Reading a nanobody interface through its mutants

The target was a YokE-like PH domain-containing protein from Bacteroidota: MINDLKKFLNEKQDLRAVEKTLKKINSLLILNEEVKYIVVQKKPAINWSPDCIVLTNKRIIFCRPRNFGLAMDVHGYNWKDVADCHIKEGIMRATFTMRTVRNRSNMMDYLPKNQARKLYQFAQEREGEMREFRRQRELEDKRATAGGGTVVNNAQTPNESS

The starting binder was a 118-residue nanobody: QVQLVESGGGLVRPGGSLRLSCAASGSDFEFNSFGWYRQAPGKQRELVARIYILDDPSYADSVKGRFTISRDNAKNAVYLQMNSLKPEDTAVYYCNARTYLGGYSEYWGQGTQVTVSS

The two are predicted to dock like this:
């Protein structure tokens, strides 16, 4: 919902593009998923339907309008699947690149510099938390196996923020 | 480079309150996450609370509901409001800053003592 994002939109994002993207994304959000930020691509030429990256507490979502904004390609990646990301900063614009644990990648260029920096920091924070979670689960699995008793507990997942 | 200076520690009775402050100097305050850690005598340093760049704060289970972390980007300051203090909260409290811009960097303050005693 755009009202929940107003506290983050003082960076002069195109509000029409943000609202349009949120309307299309809202039906794709799952339970307890909240949009945290939107990065809006800004190319030199006039662009009525710019590409966006949407950050949620659960996913990073690449949104690319097609057919002059009548359609939208949407590619979402759970934070647990993000292995690596990089930022390349130019004078006014930046390029964000990410790679998954299965070696798939996505990227977006012409991002406003400050928005790209927030994106990168947010992604790094999520990647760090997911790596630590995986490490702890691997250690718990080894102790359970070494202890001679096997308890398969699939009810333990990463906690969502309360 | 970020420099961190904590203040607001002291002696307080159980059930009391304190507000810790962390003054941060340096560029790029808004692109850092900040955390409060504590270390009691004979124990390992532990995370108490962390405030992220674009997400809700996170808290250790032992302080959830009693402590509140906040930040003020205009003042380059991070705060920890500590309510309903218990003797087990006695520790040196450290401010921490973390950023990934230009590579991973982590900064620590010198710490401020909090003592909760009758």
């Amino acid at each position: 919902m755009i009202n929940d994002l107003k506290k983050f939109l003082n960076e002069k994002q195109d509000l029409r593009a943000v609202e349009k993207t949120l309307k299309k994304i809202n039906s794709l959000l799952i339970l307890n998923e909240e949009v945290k930020y939107i990065v809006v691509q800004k190319k030199p030429a006039i662009n009525w339907s710019p590409d966006c990256i949407v950050l949620t507490n659960k996913r990073i979502i690449f949104c690319r309008p097609r057919n002059f904004g009548l359609a939208m390609d949407v590619h979402g990646y759970n934070w647990k699947d993000v292995a690596d990301c990089h930022i390349k900063e130019g004078i006014m614009r930046a390029t964000f690149t990410m790679r998954t644990v299965r070696n798939r990648s996505n990227m977006m260029d012409y991002l406003p510099k400050n928005q790209a920096r927030k994106l990168y920091q947010f992604a790094q924070e999520r990647e760090g938390e997911m790596r630590e979670f995986r490490r702890q689960r691997e250690l718990e699995d080894k102790r359970a196996t070494a202890g001679g008793g096997t308890v398969v507990n699939n009810a333990q997942t990463p906690n969502e923020s309360s | 480079q970020v420099q961190l200076v904590e203040s607001g520690g002291g002696l307080v009775r159980p059930g009391g309150s304190l507000r810790l402050s962390c003054a941060a100097s340096g560029s790029d305050f808004e692109f850092n996450s900040f955390g409060w850690y504590r270390q009691a005598p004979g124990k390992q340093r532990e995370l108490v609370a962390r405030i992220y760049i674009l997400d809700d704060p996170s808290y250790a289970d032992s302080v959830k509901g009693r402590f509140t972390i906040s930040r003020d980007n205009a003042k380059n300051a991070v705060y920890l409001q500590m309510n309903s203090l218990k003797p087990e909260d006695t520790a040196v409290y450290y401010c921490n800053a973390r950023t990934y811009l230009g590579g991973y960097s982590e900064y620590w303050g010198q710490g401020t003592q909090v003592t909760v005693s009758s």

The site centered on a helical stretch of the target from Asn114 to Glu129, with Lys36 and Tyr37 on a nearby strand. All three binder CDR loops reached it. Numbering is sequential along each chain, not by an antibody scheme. The structures were computed, not measured, so every effect on binding is a prediction.

Each mutant was compared with the baseline, the best design so far. Mutated residues always belong to the binder, and their contact partners to the target.

The first mutant combined Y52R and D55I in CDR2. Tyr52 had packed on Glu125 and hydrogen-bonded to Glu129, while Asp55 had formed salt bridges with Lys36 and Arg126. The pair was predicted to be detrimental to binding. Arg52 bridged to Glu129 and Ile55 packed on Phe122, which perhaps did not repay the loss of the aspartate's charge pairing.

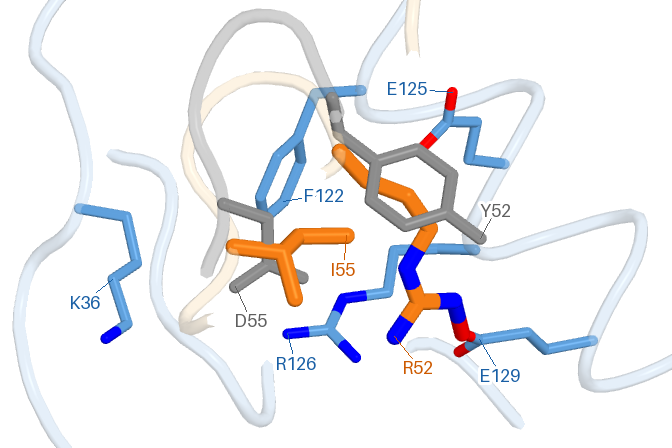
Y52R and D55I near target Lys36, Phe122, Arg126 and Glu129, with old side chains gray, new ones orange and target residues blue. Each close-up shows one of several predicted models, with close polar atoms joined by dashes; the text counts only contacts that most of the models share.

I53R came with Y100A. Ile53 had lain against Lys118, Gln121, Phe122 and Glu125. Tyr100, in CDR3, had packed on Tyr120, Gln124 and Glu125, with a backbone hydrogen bond to Gln121. The model said the interface was greatly weakened, and gave no reliable placement of the binder. Burying a charge or removing a ring could each have been responsible.

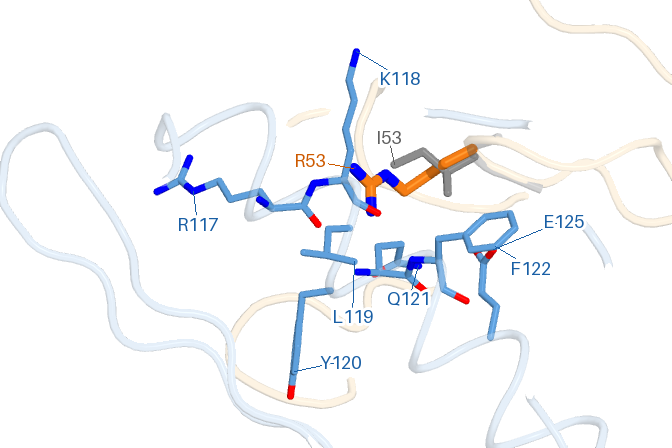
I53R, overlaid on the baseline pose, near target Lys118, Gln121 and Phe122.

L54R and R98K altered a leucine touching Tyr37, Lys118 and Phe122, and an arginine whose backbone bonded to Gln121. With both in place, predicted binding was far weaker and the pose uncertain. Arginine plausibly suited a lysine-flanked aromatic patch poorly, though its effect was not isolated.

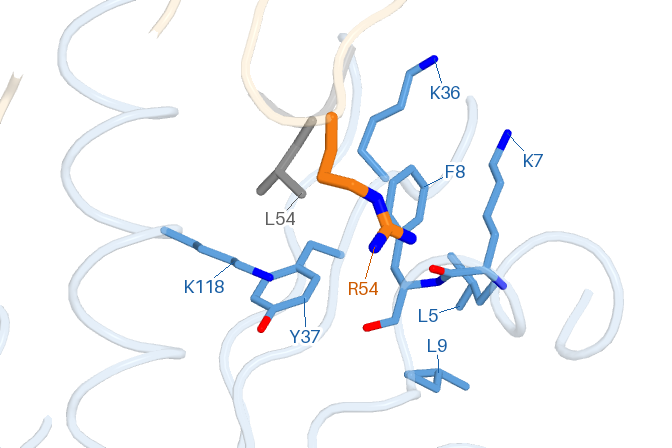
L54R, overlaid on the baseline pose, near target Lys36, Tyr37 and Lys118.

Y52H and Y100D replaced the two tyrosines that rested on Glu125. They were predicted to be highly detrimental, and no dependable complex emerged. Aspartate would have offered little packing surface and brought negative charge near that glutamate.

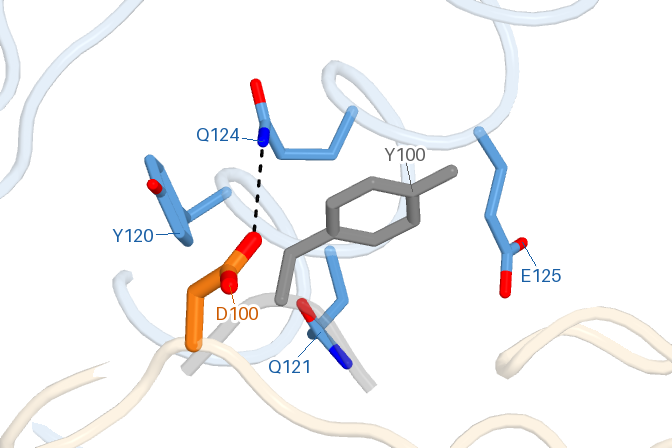
Y100D near target Tyr120, Gln124 and Glu125.

In CDR1, F31Y and S33D changed a ring packed on Asn114, Arg117 and Lys118, and a serine that only grazed Gln121 and Glu125. The model left the interface about as strong as before, and the baseline stayed. Tyr31 added a hydrogen bond to Asn114, but Asp33 sat near the like-charged Glu125 and binder Asp55 lost Lys36. These effects may have canceled.

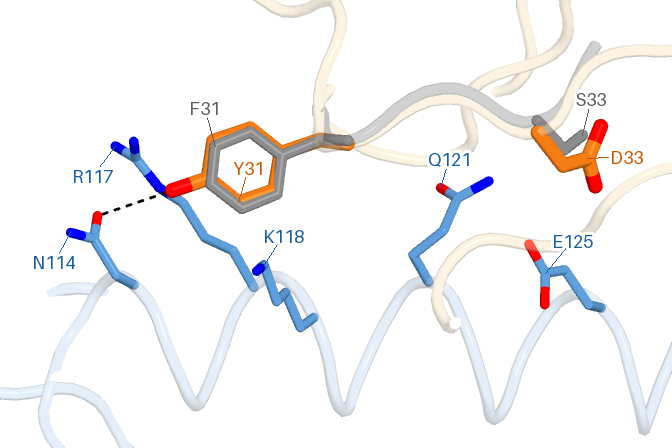
F31Y and S33D near target Asn114, Arg117, Lys118 and Glu125.

S33R and L54D put charges in place of that serine and the leucine beside Tyr37 and Phe122. Predicted binding was weaker than for the baseline. Arg33 made little contact. Asp54 paired with Arg126 but left Tyr37 and Lys118, and binder Asp55 lost Lys36. A salt bridge seemed a poor substitute for nonpolar packing here.

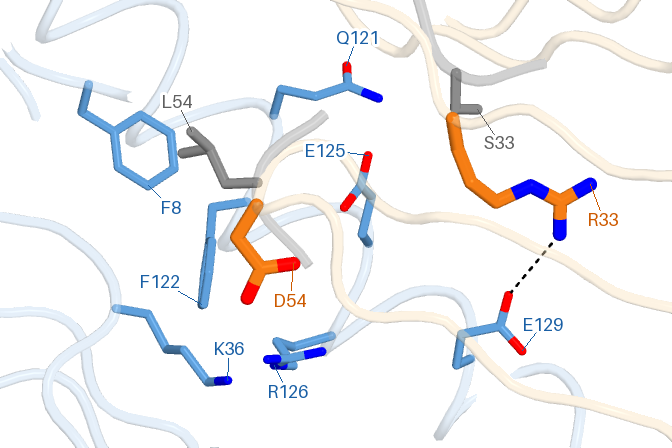
L54D and S33R near target Phe122, Glu125 and Arg126.

Y52H and I53Y changed neighbors that had contacted Glu129 and Phe122, respectively. They were predicted to be very harmful, leaving no trustworthy pose. Tyrosine may have been too bulky for the isoleucine's place against the helix, although the histidine could also have contributed.

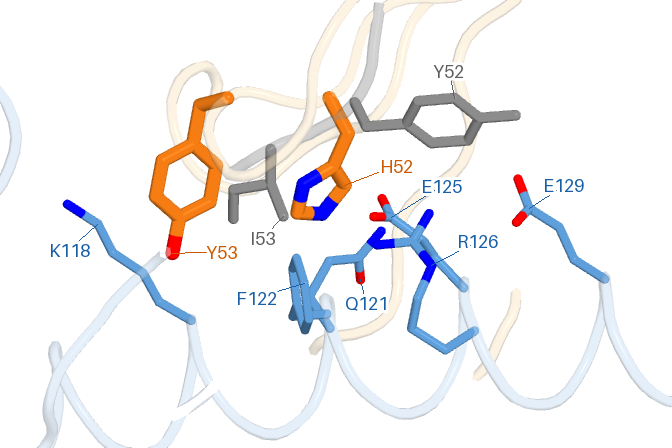
I53Y and Y52H, overlaid on the baseline pose, near target Phe122, Glu125 and Glu129.

S33D returned with Y100R, changing the lightly engaged serine and the ring on Tyr120 and Gln124. The model said the interface was much weaker and could not settle on a pose. Since S33D had been tolerated alongside F31Y, suspicion fell on Y100R.

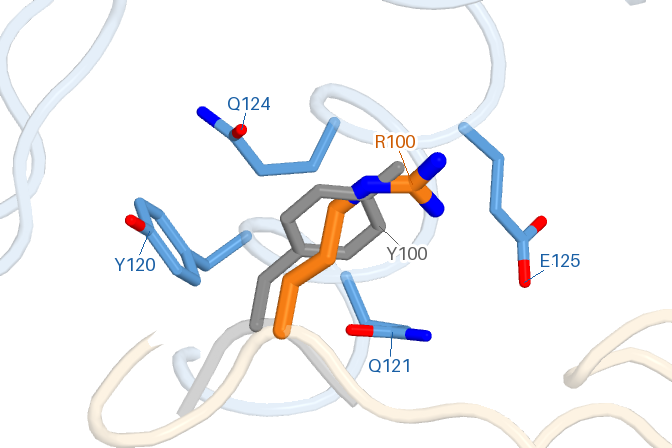
Y100R near target Tyr120, Gln121 and Gln124.

Y100R was then paired with I53V, which shortened the side chain lying between Lys118 and Glu125. Predicted binding was far weaker. Val53 packed only on Gln121, and Arg100 kept the backbone bond and Gln124 but lost Tyr120 and Glu125. Reduced packing at both positions was the likely cause.

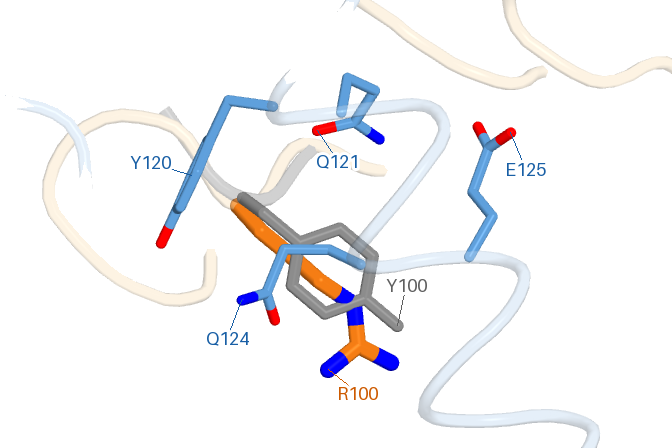
Y100R beside target Tyr120, Gln124 and Glu125.

R98Y and L101S, both in CDR3, replaced the arginine bonded through its backbone to Gln121 and a leucine packed on Arg117 and Tyr120. The pair was predicted to be beneficial and became the baseline. Tyr98 kept the backbone bond and added packing and a hydrogen bond with Glu125, while Ser101 made only slight contact. Binder Ser33 gained hydrogen bonds to Gln121 and Glu125. A better polar fit to the helix may have explained the gain.

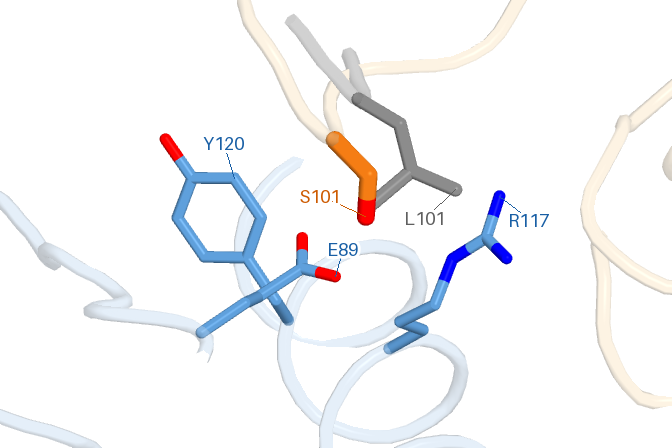
L101S near target Glu89, Arg117 and Tyr120.

Y52G and L54F removed the ring on Glu125 and Glu129 and enlarged the leucine, which now touched Lys36, Tyr37 and Phe122. The model said this strengthened the interface, and both mutations were carried forward. Phe54 kept those partners and added Phe8 and Lys118, while binder Asp55 reached Lys7 and Phe8. Gly52 hardly contacted the target, and binder Tyr98 lost Glu125. Glycine may have let the loop seat the new ring among the target's aromatics, but neither mutation was tested alone.

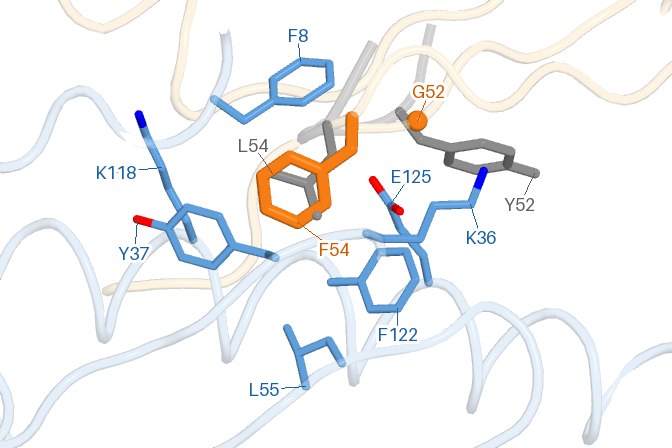
L54F and Y52G near target Phe8, Tyr37, Phe122 and Glu125.

Y100L and S101I changed a ring then packed on Tyr120, Gln121 and Gln124, and a serine that by now hydrogen-bonded to Arg117. Predicted binding was far weaker than for the new baseline. The pose shifted, Leu100 missed Tyr120, and Ile101 merely packed on Arg117, which lost its salt bridge with binder Asp28. Aliphatic bulk apparently could not replace the ring and hydroxyl.

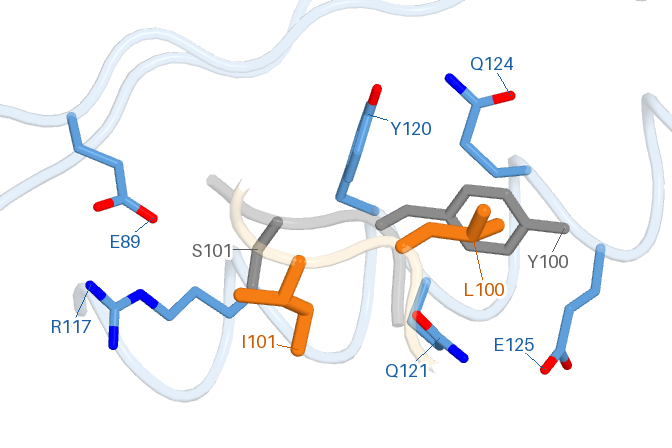
Y100L and S101I near target Arg117, Tyr120 and Gln124.

G52F and F54L put a ring on the glycine beside Glu125 and shrank the residue reaching Phe8 and Lys36. The pair was predicted to be detrimental. Phe52 packed on Glu125, but Leu54 lost both those contacts, and binder Asp55 lost Lys7 and Phe8. A ring seemed more useful at 54 than at 52.

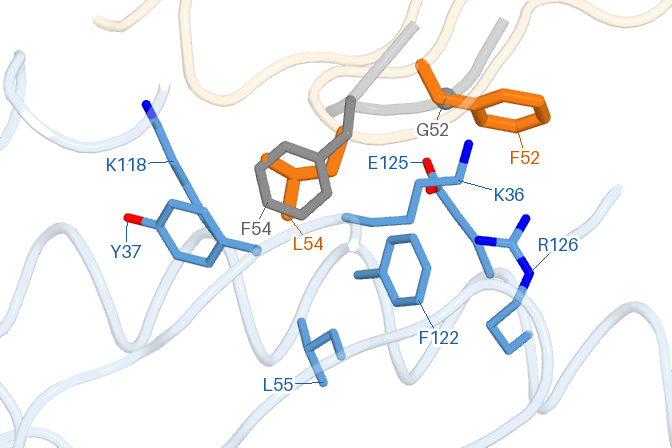
F54L and G52F near target Lys36, Tyr37, Phe122 and Glu125.

G52D and S101K added charges to the glycine near Glu125 and the serine bonded to Arg117. The model said the interface weakened. Asp52 bridged to Arg126, but each new residue also faced a like charge, Glu125 for Asp52 and Arg117 for Lys101. Repulsion may have driven the accompanying shift in pose, which took binder Phe54 off Phe8 and Lys36.

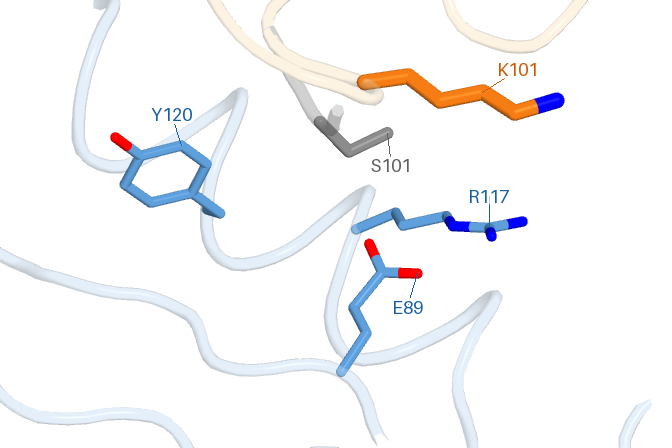
S101K near target Glu89, Arg117 and Tyr120.

I53V and Y100N trimmed the residues packed on Phe122 and Tyr120, respectively. Predicted binding was far weaker. Both replacements kept most of their partners, so the local contacts did not explain so large a drop. The pose did shift, separating binder Phe54 from Lys36 and binder Thr99 from Gln121.

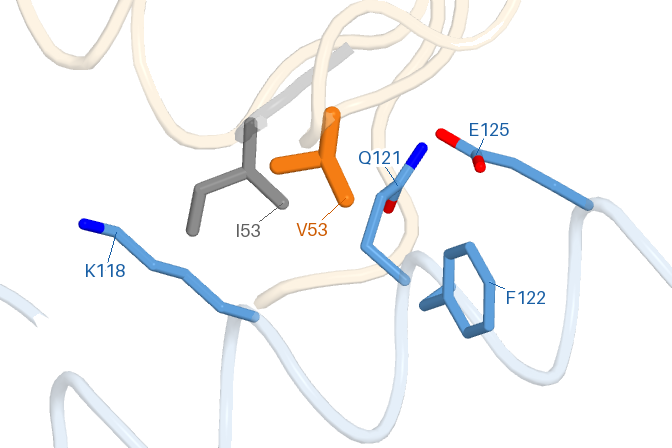
I53V near target Lys118, Gln121, Phe122 and Glu125.

E30D shortened a CDR1 glutamate that formed a salt bridge with Lys118, and F54Y added a hydroxyl to the ring among Phe8, Tyr37 and Phe122. Together they were predicted to be strongly detrimental. In a shifted pose, Asp30 scarcely reached Lys118 and Tyr54 lost Phe8 and Lys36. Both reach and fit probably mattered, even with such conservative mutations.

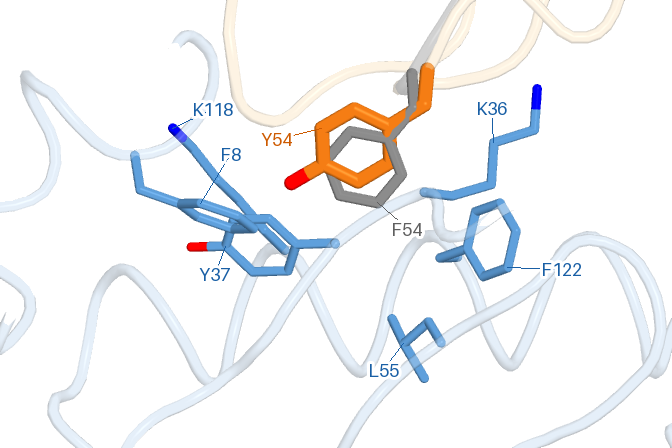
F54Y near target Phe8, Lys36, Tyr37 and Phe122.

F54K and S101Y replaced that same ring and the serine bonded to Arg117. The model said the interface was greatly weakened, with no credible pose. Lysine, like arginine earlier, would have brought positive charge near the target's Lys36 and Lys118, though the bulk of Tyr101 may also have mattered.

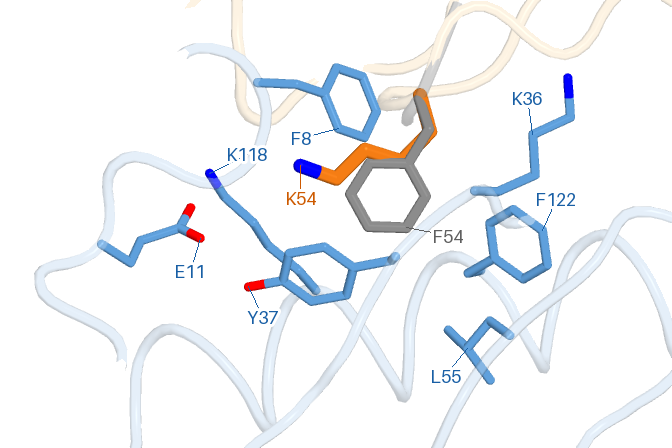
F54K near target Phe8, Lys36, Lys118 and Phe122.

Y98N and Y100E replaced two tyrosines whose backbones bonded to Gln121, the second also packing on Tyr120 and Gln124. Predicted binding was far weaker, and the binder's placement was unresolved. As in the other mutants at 100, losing the ring was a likely contributor.

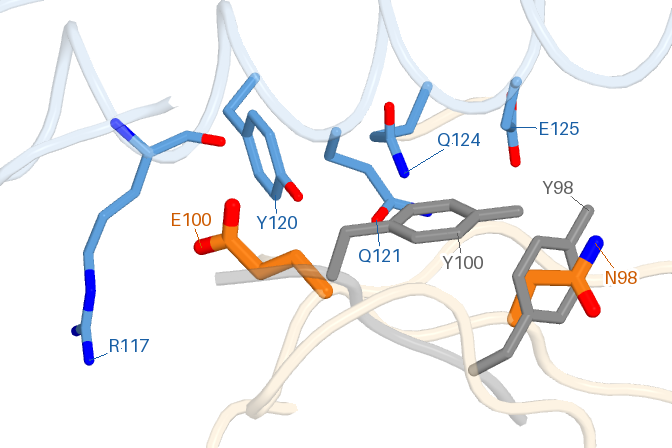
Y100E and Y98N near target Tyr120, Gln121, Gln124 and Glu125.

The best design carried Y52G, L54F, R98Y and L101S. It had a confidently modeled interface and was predicted to bind far better than the start: QVQLVESGGGLVRPGGSLRLSCAASGSDFEFNSFGWYRQAPGKQRELVARIGIFDDPSYADSVKGRFTISRDNAKNAVYLQMNSLKPEDTAVYYCNAYTYSGGYSEYWGQGTQVTVSS

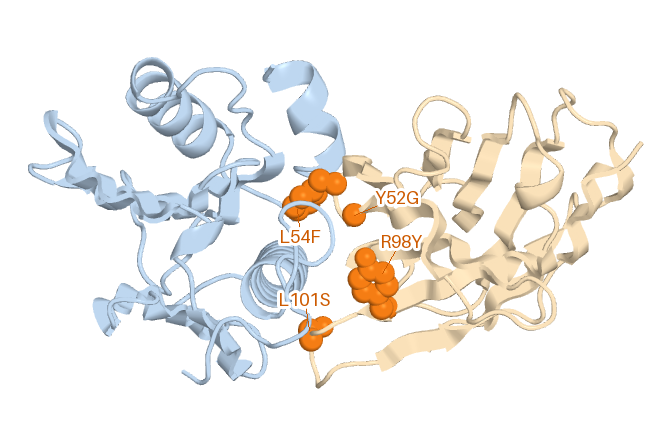
The final complex, with the target pale blue, the binder pale orange and side chains differing from the start as orange spheres.

For this target, the predictions favored nonpolar packing framed by polar contacts. The binder's Phe54 lay among target Phe8, Tyr37 and Phe122, with Ile53 against the helix, Tyr100 on Tyr120 and Gln124, and Phe31 on Asn114, Arg117 and Lys118. Every mutant that replaced Ile53 or Tyr100 fared far worse, although each carried a second mutation.

Around this core, the predictions favored glycine at 52, tyrosine at 98 and serines at 33 and 101, with binder residues 33 and 98 to 100 hydrogen-bonding to target Gln121. Acidic binder residues at 28, 30, 55 and 56 paired with target Arg117, Lys118, Lys7 and Arg126, respectively. The changes to avoid appeared to be charge or a hydroxyl at 54, resizing Ile53, removing the ring at 100 and placing positive charge at 101, beside the target's Arg117.